Interviewer: The target is a putative 3-methyladenine DNA glycosylase from the Bacteroidota/Chlorobiota group.

Target sequence: MNSKIPEKDFYLNDALTVSKELLGMLLVRKTGKKFAAVRIVETEAYIGEHDPACHAFGKVTNRNSVMFGQEGRAYVYFIYGYYYCFNAVCGKEGVGNAVLIRAGEPEQGIDIMRFNRPDVKNDIELTNGPSKLCMALNIDKTLNGSDITDPESKVFITGNSGTDDFDINISRRIGLNKGIEFPYRFFIKDNPYVTKHKFNKEIINN

Starting nanobody, numbered sequentially: QVQLVESGGGLVQVGGSLRLSCVVSGSIFSGLRMGWYRQAPGKRREMVADISSFGTTNYAGSVKGRFTISRDNAKKTSYLQMNNVKPEDTGVYYCRLFSRDSYWGQGTQVTVSS

A model of the two together, with the target as the first chain:
Amino acid sequence: MNSKIPEKDFYLNDALTVSKELLGMLLVRKTGKKFAAVRIVETEAYIGEHDPACHAFGKVTNRNSVMFGQEGRAYVYFIYGYYYCFNAVCGKEGVGNAVLIRAGEPEQGIDIMRFNRPDVKNDIELTNGPSKLCMALNIDKTLNGSDITDPESKVFITGNSGTDDFDINISRRIGLNKGIEFPYRFFIKDNPYVTKHKFNKEIINN
Amino acid sequence: QVQLVESGGGLVQVGGSLRLSCVVSGSIFSGLRMGWYRQAPGKRREMVADISSFGTTNYAGSVKGRFTISRDNAKKTSYLQMNNVKPEDTGVYYCRLFSRDSYWGQGTQVTVSS
């Protein structure tokens, strides 16, 4: 593994910065000798200090304790009895910030993703949502707390030699009933793997 | 390509002061944290201080109260003010933009003499 993996100090940046910077990077799932990887195309920022939609808003719990720990860790949580969501912890230890990886474009190991999601007919539908992504990559709670800056981890985030030759769109976050006005969703413009949603047409530009 | 150029190193007497500068060039996301690391001979590179784009700082315990980090976003420059230096502060000082890329420049030598 080469030096494409960000150092932990990259994850000391705030969640808005990390959300944008992770676009175009690879989320890699290592299972034995096999790799499955998606290019990250959609992220959301969660900021524990002021965002009521953030799991870290308020009190430390067993569920959210990883969010308060070391930066550059995976925070994987279970929702609706069936689904996992994958987050990268960011900000100084104790702050409670995270970036949700919402969607990816298969880069390597699409056969693994098809095996994990055998009822999906359209490859775009393998990974164009946060729970879909976790199912396709076989990400579950056992990966919670993993060091995403370590290539020996079962899950990590790495760059590639390519440039970020794309435009970024900003919108409100999907599926919230609190903190709904915050412009904390970031996605690659015109990418077909971005979650299908009406907010894709309601862009908040600077 | 991002480049980091450190300057201001040199010889300084114990108890003295020195100011290091780091200019960042190339395509840069200005919201990134900037910081300073140092490496003494035979030792691992260690964090010294870092600063967010809006001025929030963090310091290693060994330098807290003696060193001050600051930045000028318009000039894309970070400064490390080193006061009351000790022999343990001797080493090569590297500035760092907390980017996805792991670039290390050539650094600037600081030598503290008694």

Designer: The structures and binding effects here, however plausible, are computed rather than measured.

Interviewer: What does glycine in place of the binder's Ser102 do?

Designer: Predicted binding is stronger, making this the current lead. The CDR3 serine grazed the target's Glu7; glycine grazes Lys4 instead, and the binder's Asp101 gains a backbone hydrogen bond to that lysine. Added flexibility may let the loop settle.

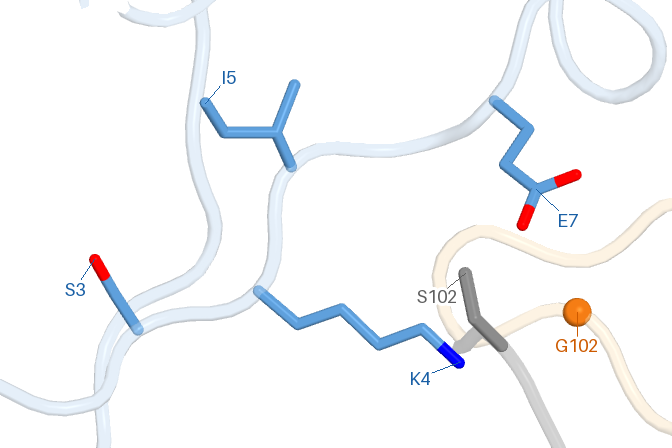
Gly102 near target Lys4 and Glu7, with old side chains gray, new ones orange and target residues blue. The close-ups each come from a single predicted structure, whose polar contacts are dashed; the text goes by what most predictions agree on, which may be fewer bonds.

Interviewer: Next, phenylalanine in place of Ser99 and lysine in place of Arg100?

Designer: Predicted binding is much weaker, with no reliable pose. Arg100 lay against the target's Phe10, Glu21 and Met25, forming salt bridges with Glu21 and Asp164. Lysine may not reproduce that network, or phenylalanine may crowd the loop.

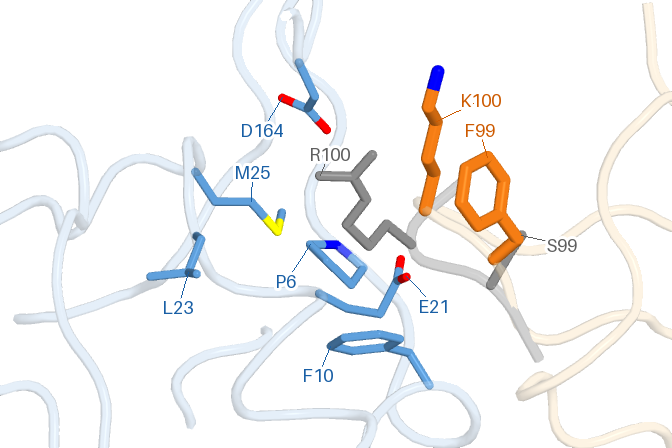
Lys100 and Phe99 overlaid on the earlier pose, near target Phe10, Glu21 and Asp164.

Interviewer: What about threonine in place of Gly31, histidine of Leu32, aspartate of Asn58 and tyrosine of Phe98?

Designer: Together they strengthen predicted binding and join the current lead. In CDR1, His32 rests against the target's Thr17 and Glu21, which leucine only brushed. In CDR2, Asp58 and the unchanged Asp50 gain salt bridges to target Lys92, while the binder's Tyr37 loses its hydrogen bond to Asp9. Thr31 and Tyr98 keep their predecessors' contacts. Better packing and charge pairing probably help, but no replacement is isolated.

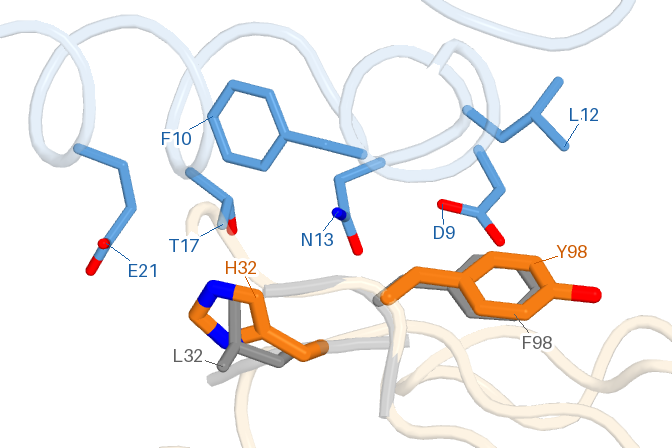
Tyr98 and His32 with target Asp9, Leu12, Thr17 and Glu21.

Interviewer: And tyrosine in place of Arg96, with glycine in place of Ser99?

Designer: Predicted binding is far weaker, and the pose is uncertain. Arg96 paired with the target's Glu7 and Asp9, salt bridges that neutral tyrosine cannot make.

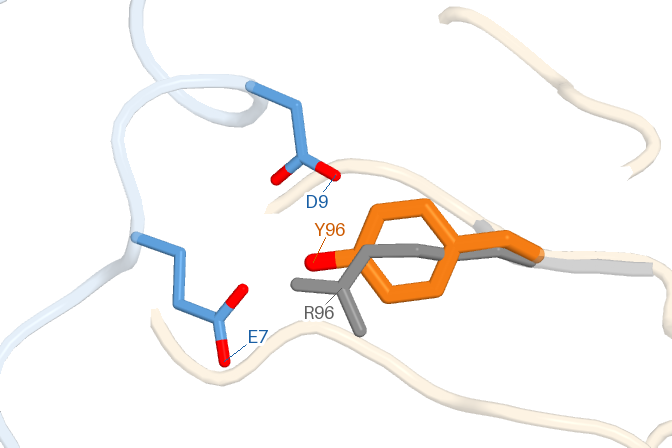
Tyr96 overlaid on the earlier pose, beside target Glu7 and Asp9.

Interviewer: Then tyrosine in place of Asp58, proline of Arg96, phenylalanine of Tyr98 and valine of Arg100?

Designer: The prediction is much weaker binding, without a dependable placement. Three charges that paired with the target disappear, which likely matters more than restoring the original Phe98.

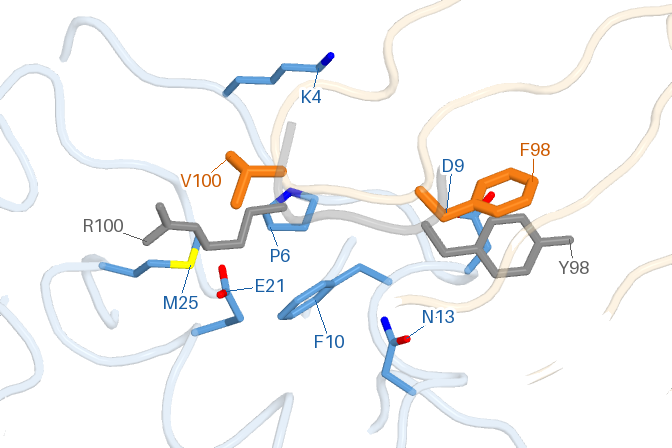
Val100 and Phe98 overlaid on the earlier pose, near target Asp9, Phe10 and Glu21.

Interviewer: How about tyrosine in place of Arg33 and leucine in place of Asp50?

Designer: Predicted binding is far weaker. Tyr33 keeps contact with the target's Leu12 and Asn13 and removes a positive charge near Lys92. But Leu50 cannot pair with that lysine, and the binder's Arg100 loses its Glu21 salt bridge. Those losses may outweigh the relief.

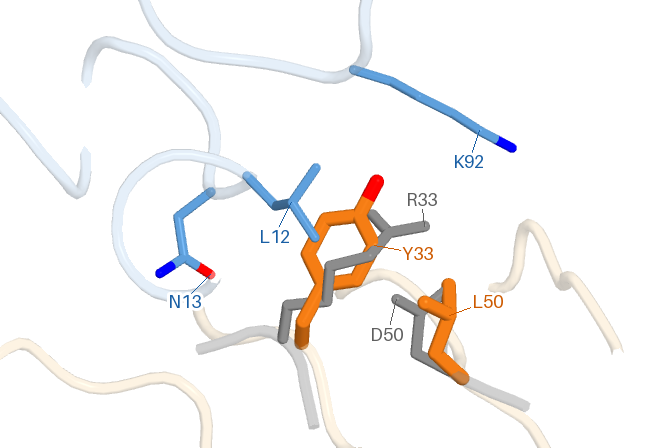
Tyr33 and Leu50 with target Leu12, Asn13 and Lys92.

Interviewer: Serine in place of both Thr31 and Asp58, leucine of Tyr98 and isoleucine of Arg100?

Designer: This step gives much weaker predicted binding and no trustworthy pose. Serine cannot balance the charge of target Lys92, nor isoleucine those of Glu21 and Asp164.

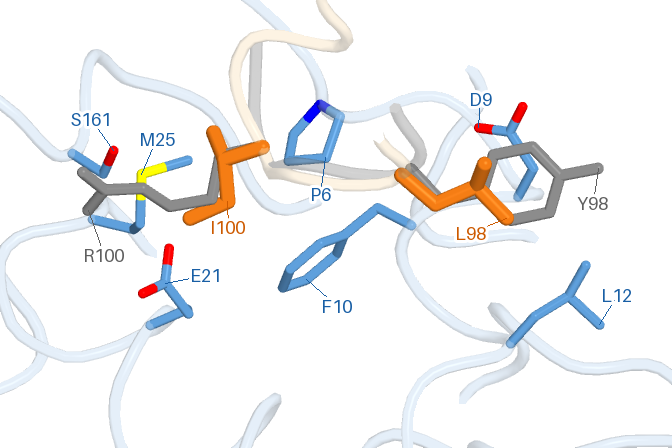
Ile100 and Leu98 near target Asp9, Phe10 and Glu21.

Interviewer: What follows from asparagine in place of Asp50, isoleucine of Ser53, threonine of Asp58 and lysine of Arg100?

Designer: Far weaker predicted binding. The pose shifts, all three new CDR2 residues lack steady contact, and Lys100 merely skims the target's Asp165. Neutralizing both partners of target Lys92 may release an anchor.

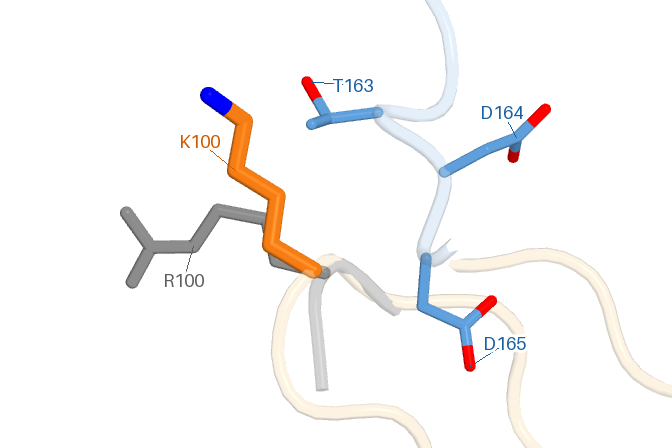
Lys100 near target Asp164 and Asp165, with the old binder overlaid on the new pose.

Interviewer: Isoleucine in place of Asp58, methionine of Tyr98, asparagine of Ser99 and tryptophan of Arg100?

Designer: Binding is predicted to be much weaker, with no convincing arrangement. Tryptophan offers surface for packing, but neither it nor isoleucine can replace the old salt bridges.

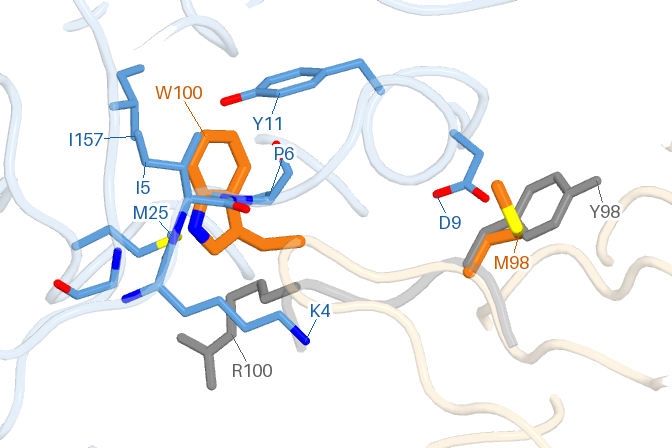
Trp100 and Met98 overlaid on the earlier pose, near target Pro6, Asp9 and Met25.

Interviewer: Now glutamine in place of Thr31, isoleucine of Phe54, tyrosine of Arg96 and methionine of Tyr98?

Designer: Predicted binding is again far weaker, and the placement unreliable. Arg100 remains, so losing Arg96's charge or the ring that covered the target's Asp9 and Leu12 may be responsible.

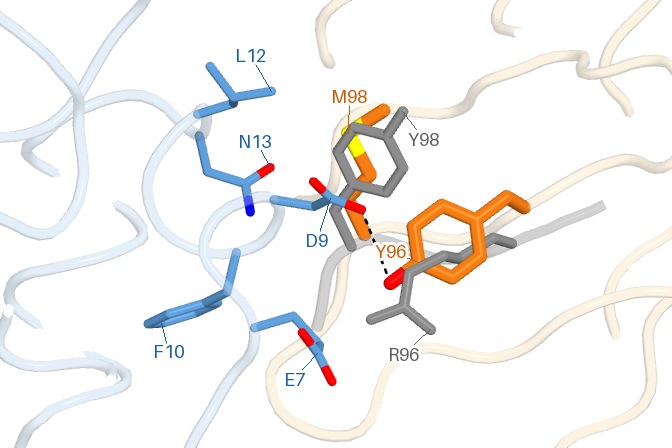
Met98 and Tyr96 near target Glu7, Asp9 and Leu12.

Interviewer: And serine in place of Thr31, glutamine of Tyr98, lysine of Arg100 and glutamate of Asp101?

Designer: These make predicted binding much weaker. Lys100 preserves arginine's packing but neither salt bridge, suggesting that charge alone is insufficient. Gln98 loses the target's Leu12, Glu101 sits near the like-charged Glu21, and the binder's Asp50 lets go of Lys92.

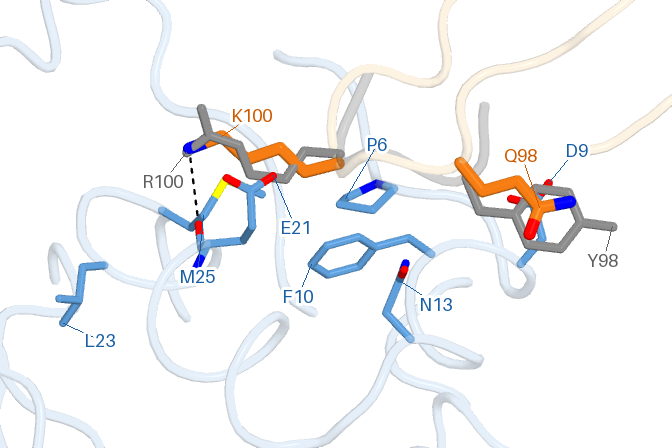
Lys100 and Gln98 with target Asp9, Phe10 and Glu21.

Interviewer: Threonine in place of Tyr98, Arg100 and Asp101, plus asparagine in place of Ser99?

Designer: Far weaker binding is predicted, and no credible pose emerges. Short threonines probably cannot cover the target surface that tyrosine and arginine reached.

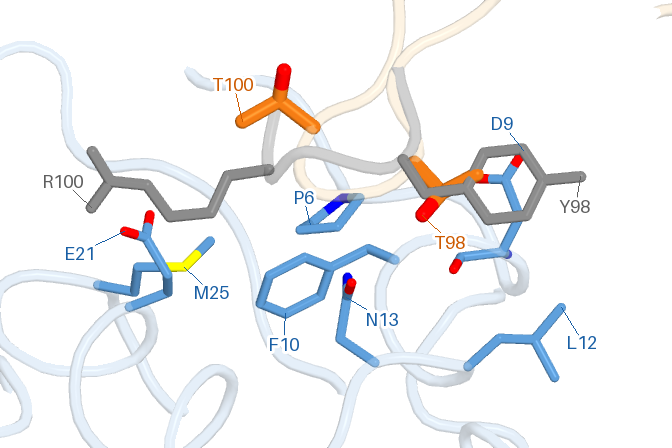
Thr100 and Thr98 overlaid on the earlier pose, near target Phe10, Leu12 and Glu21.

Interviewer: What of leucine in place of Ile28 and serine in place of Phe54?

Designer: Predicted binding is stronger, and both enter the current lead. Leu28, in CDR1, just reaches the target's Glu21, while Ser54, in CDR2, gives up phenylalanine's packing against Asp14. These contacts don't readily explain the gain.

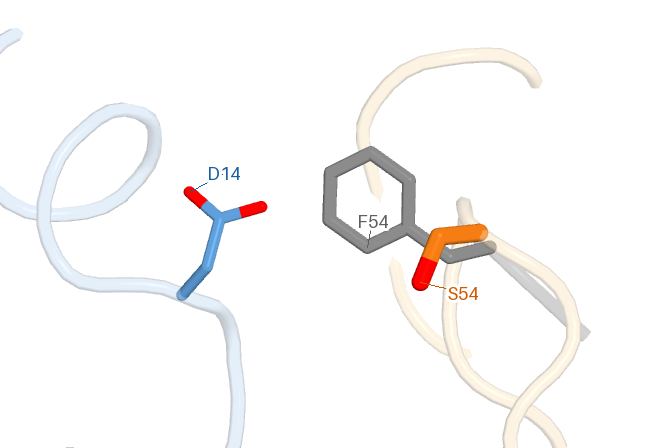
Ser54 and target Asp14.

Interviewer: Then lysine in place of Leu28, glutamate of Asp58, and tyrosine of both Arg96 and Ser99?

Designer: Predicted binding is much weaker. Lys28 gains a salt bridge to the target's Glu21, and Glu58 still pairs with Lys92. However, Tyr96 trades two salt bridges for a hydrogen bond to Asp9. Tyr99 leans on Glu21, perhaps displacing the binder's Arg100, which stops packing there and on Phe10.

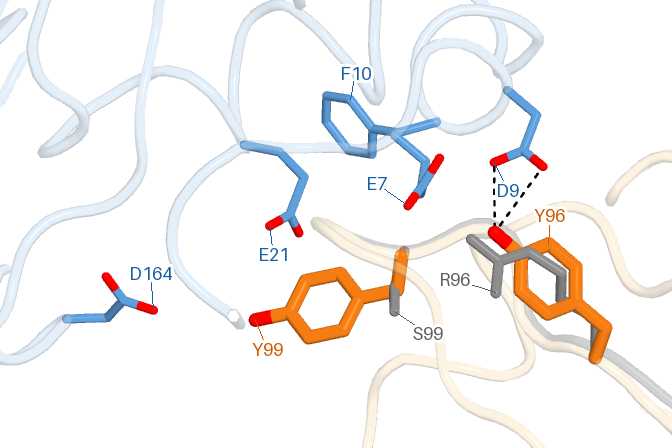
Tyr96 and Tyr99 with target Glu7, Asp9 and Glu21.

Interviewer: Glutamine in place of Thr31, lysine of both Arg96 and Tyr98, and threonine of Arg100?

Designer: The result is far weaker predicted binding. Lys96 retains both salt bridges, but Thr100 makes none, Lys98 loses the target's Leu12, and Gln31 drops the backbone hydrogen bond to Thr17. The binder's Asp50 also parts from Lys92.

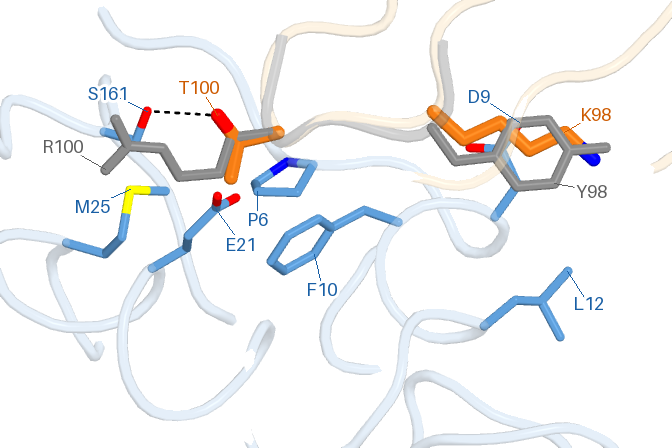
Thr100 and Lys98 near target Asp9, Phe10 and Leu12.

Interviewer: Which design comes out best?

Designer: The one carrying Leu28, Thr31, His32, Ser54, Asp58, Tyr98 and Gly102. Its predicted binding is far stronger than the starting nanobody's, with a confidently modelled interface.

Final sequence: QVQLVESGGGLVQVGGSLRLSCVVSGSLFSTHRMGWYRQAPGKRREMVADISSSGTTDYAGSVKGRFTISRDNAKKTSYLQMNNVKPEDTGVYYCRLYSRDGYWGQGTQVTVSS

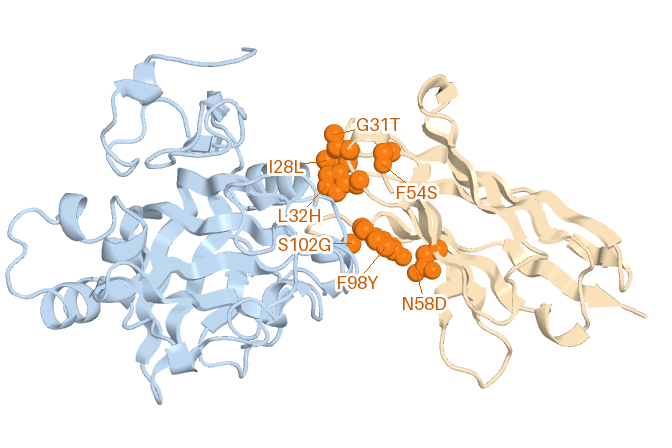
The final complex, target pale blue and binder pale orange, with changed side chains as orange spheres.

Interviewer: What does this target want from a binder?

Designer: The predictions favor matched charges around a packed CDR3. Binder position 100 suits arginine, lying across the target's Phe10 and Met25 while pairing with Glu21 and Asp164. Position 96 suits a positive charge facing Glu7 and Asp9, and 98 an aromatic ring over Asp9 and Leu12. Acidic residues at 50 and 58 meet target Lys92. In CDR1, Thr31, His32 and Arg33 hold the target's Thr17, Glu21, Leu12 and Asn13, while small residues suit binder positions 99 and 102.

The predictions argue against replacing either CDR3 arginine, neutralizing the acidic pair, removing the ring at 98 or adding bulk at 99. Those replacements always came with others, so their individual costs remain inferences.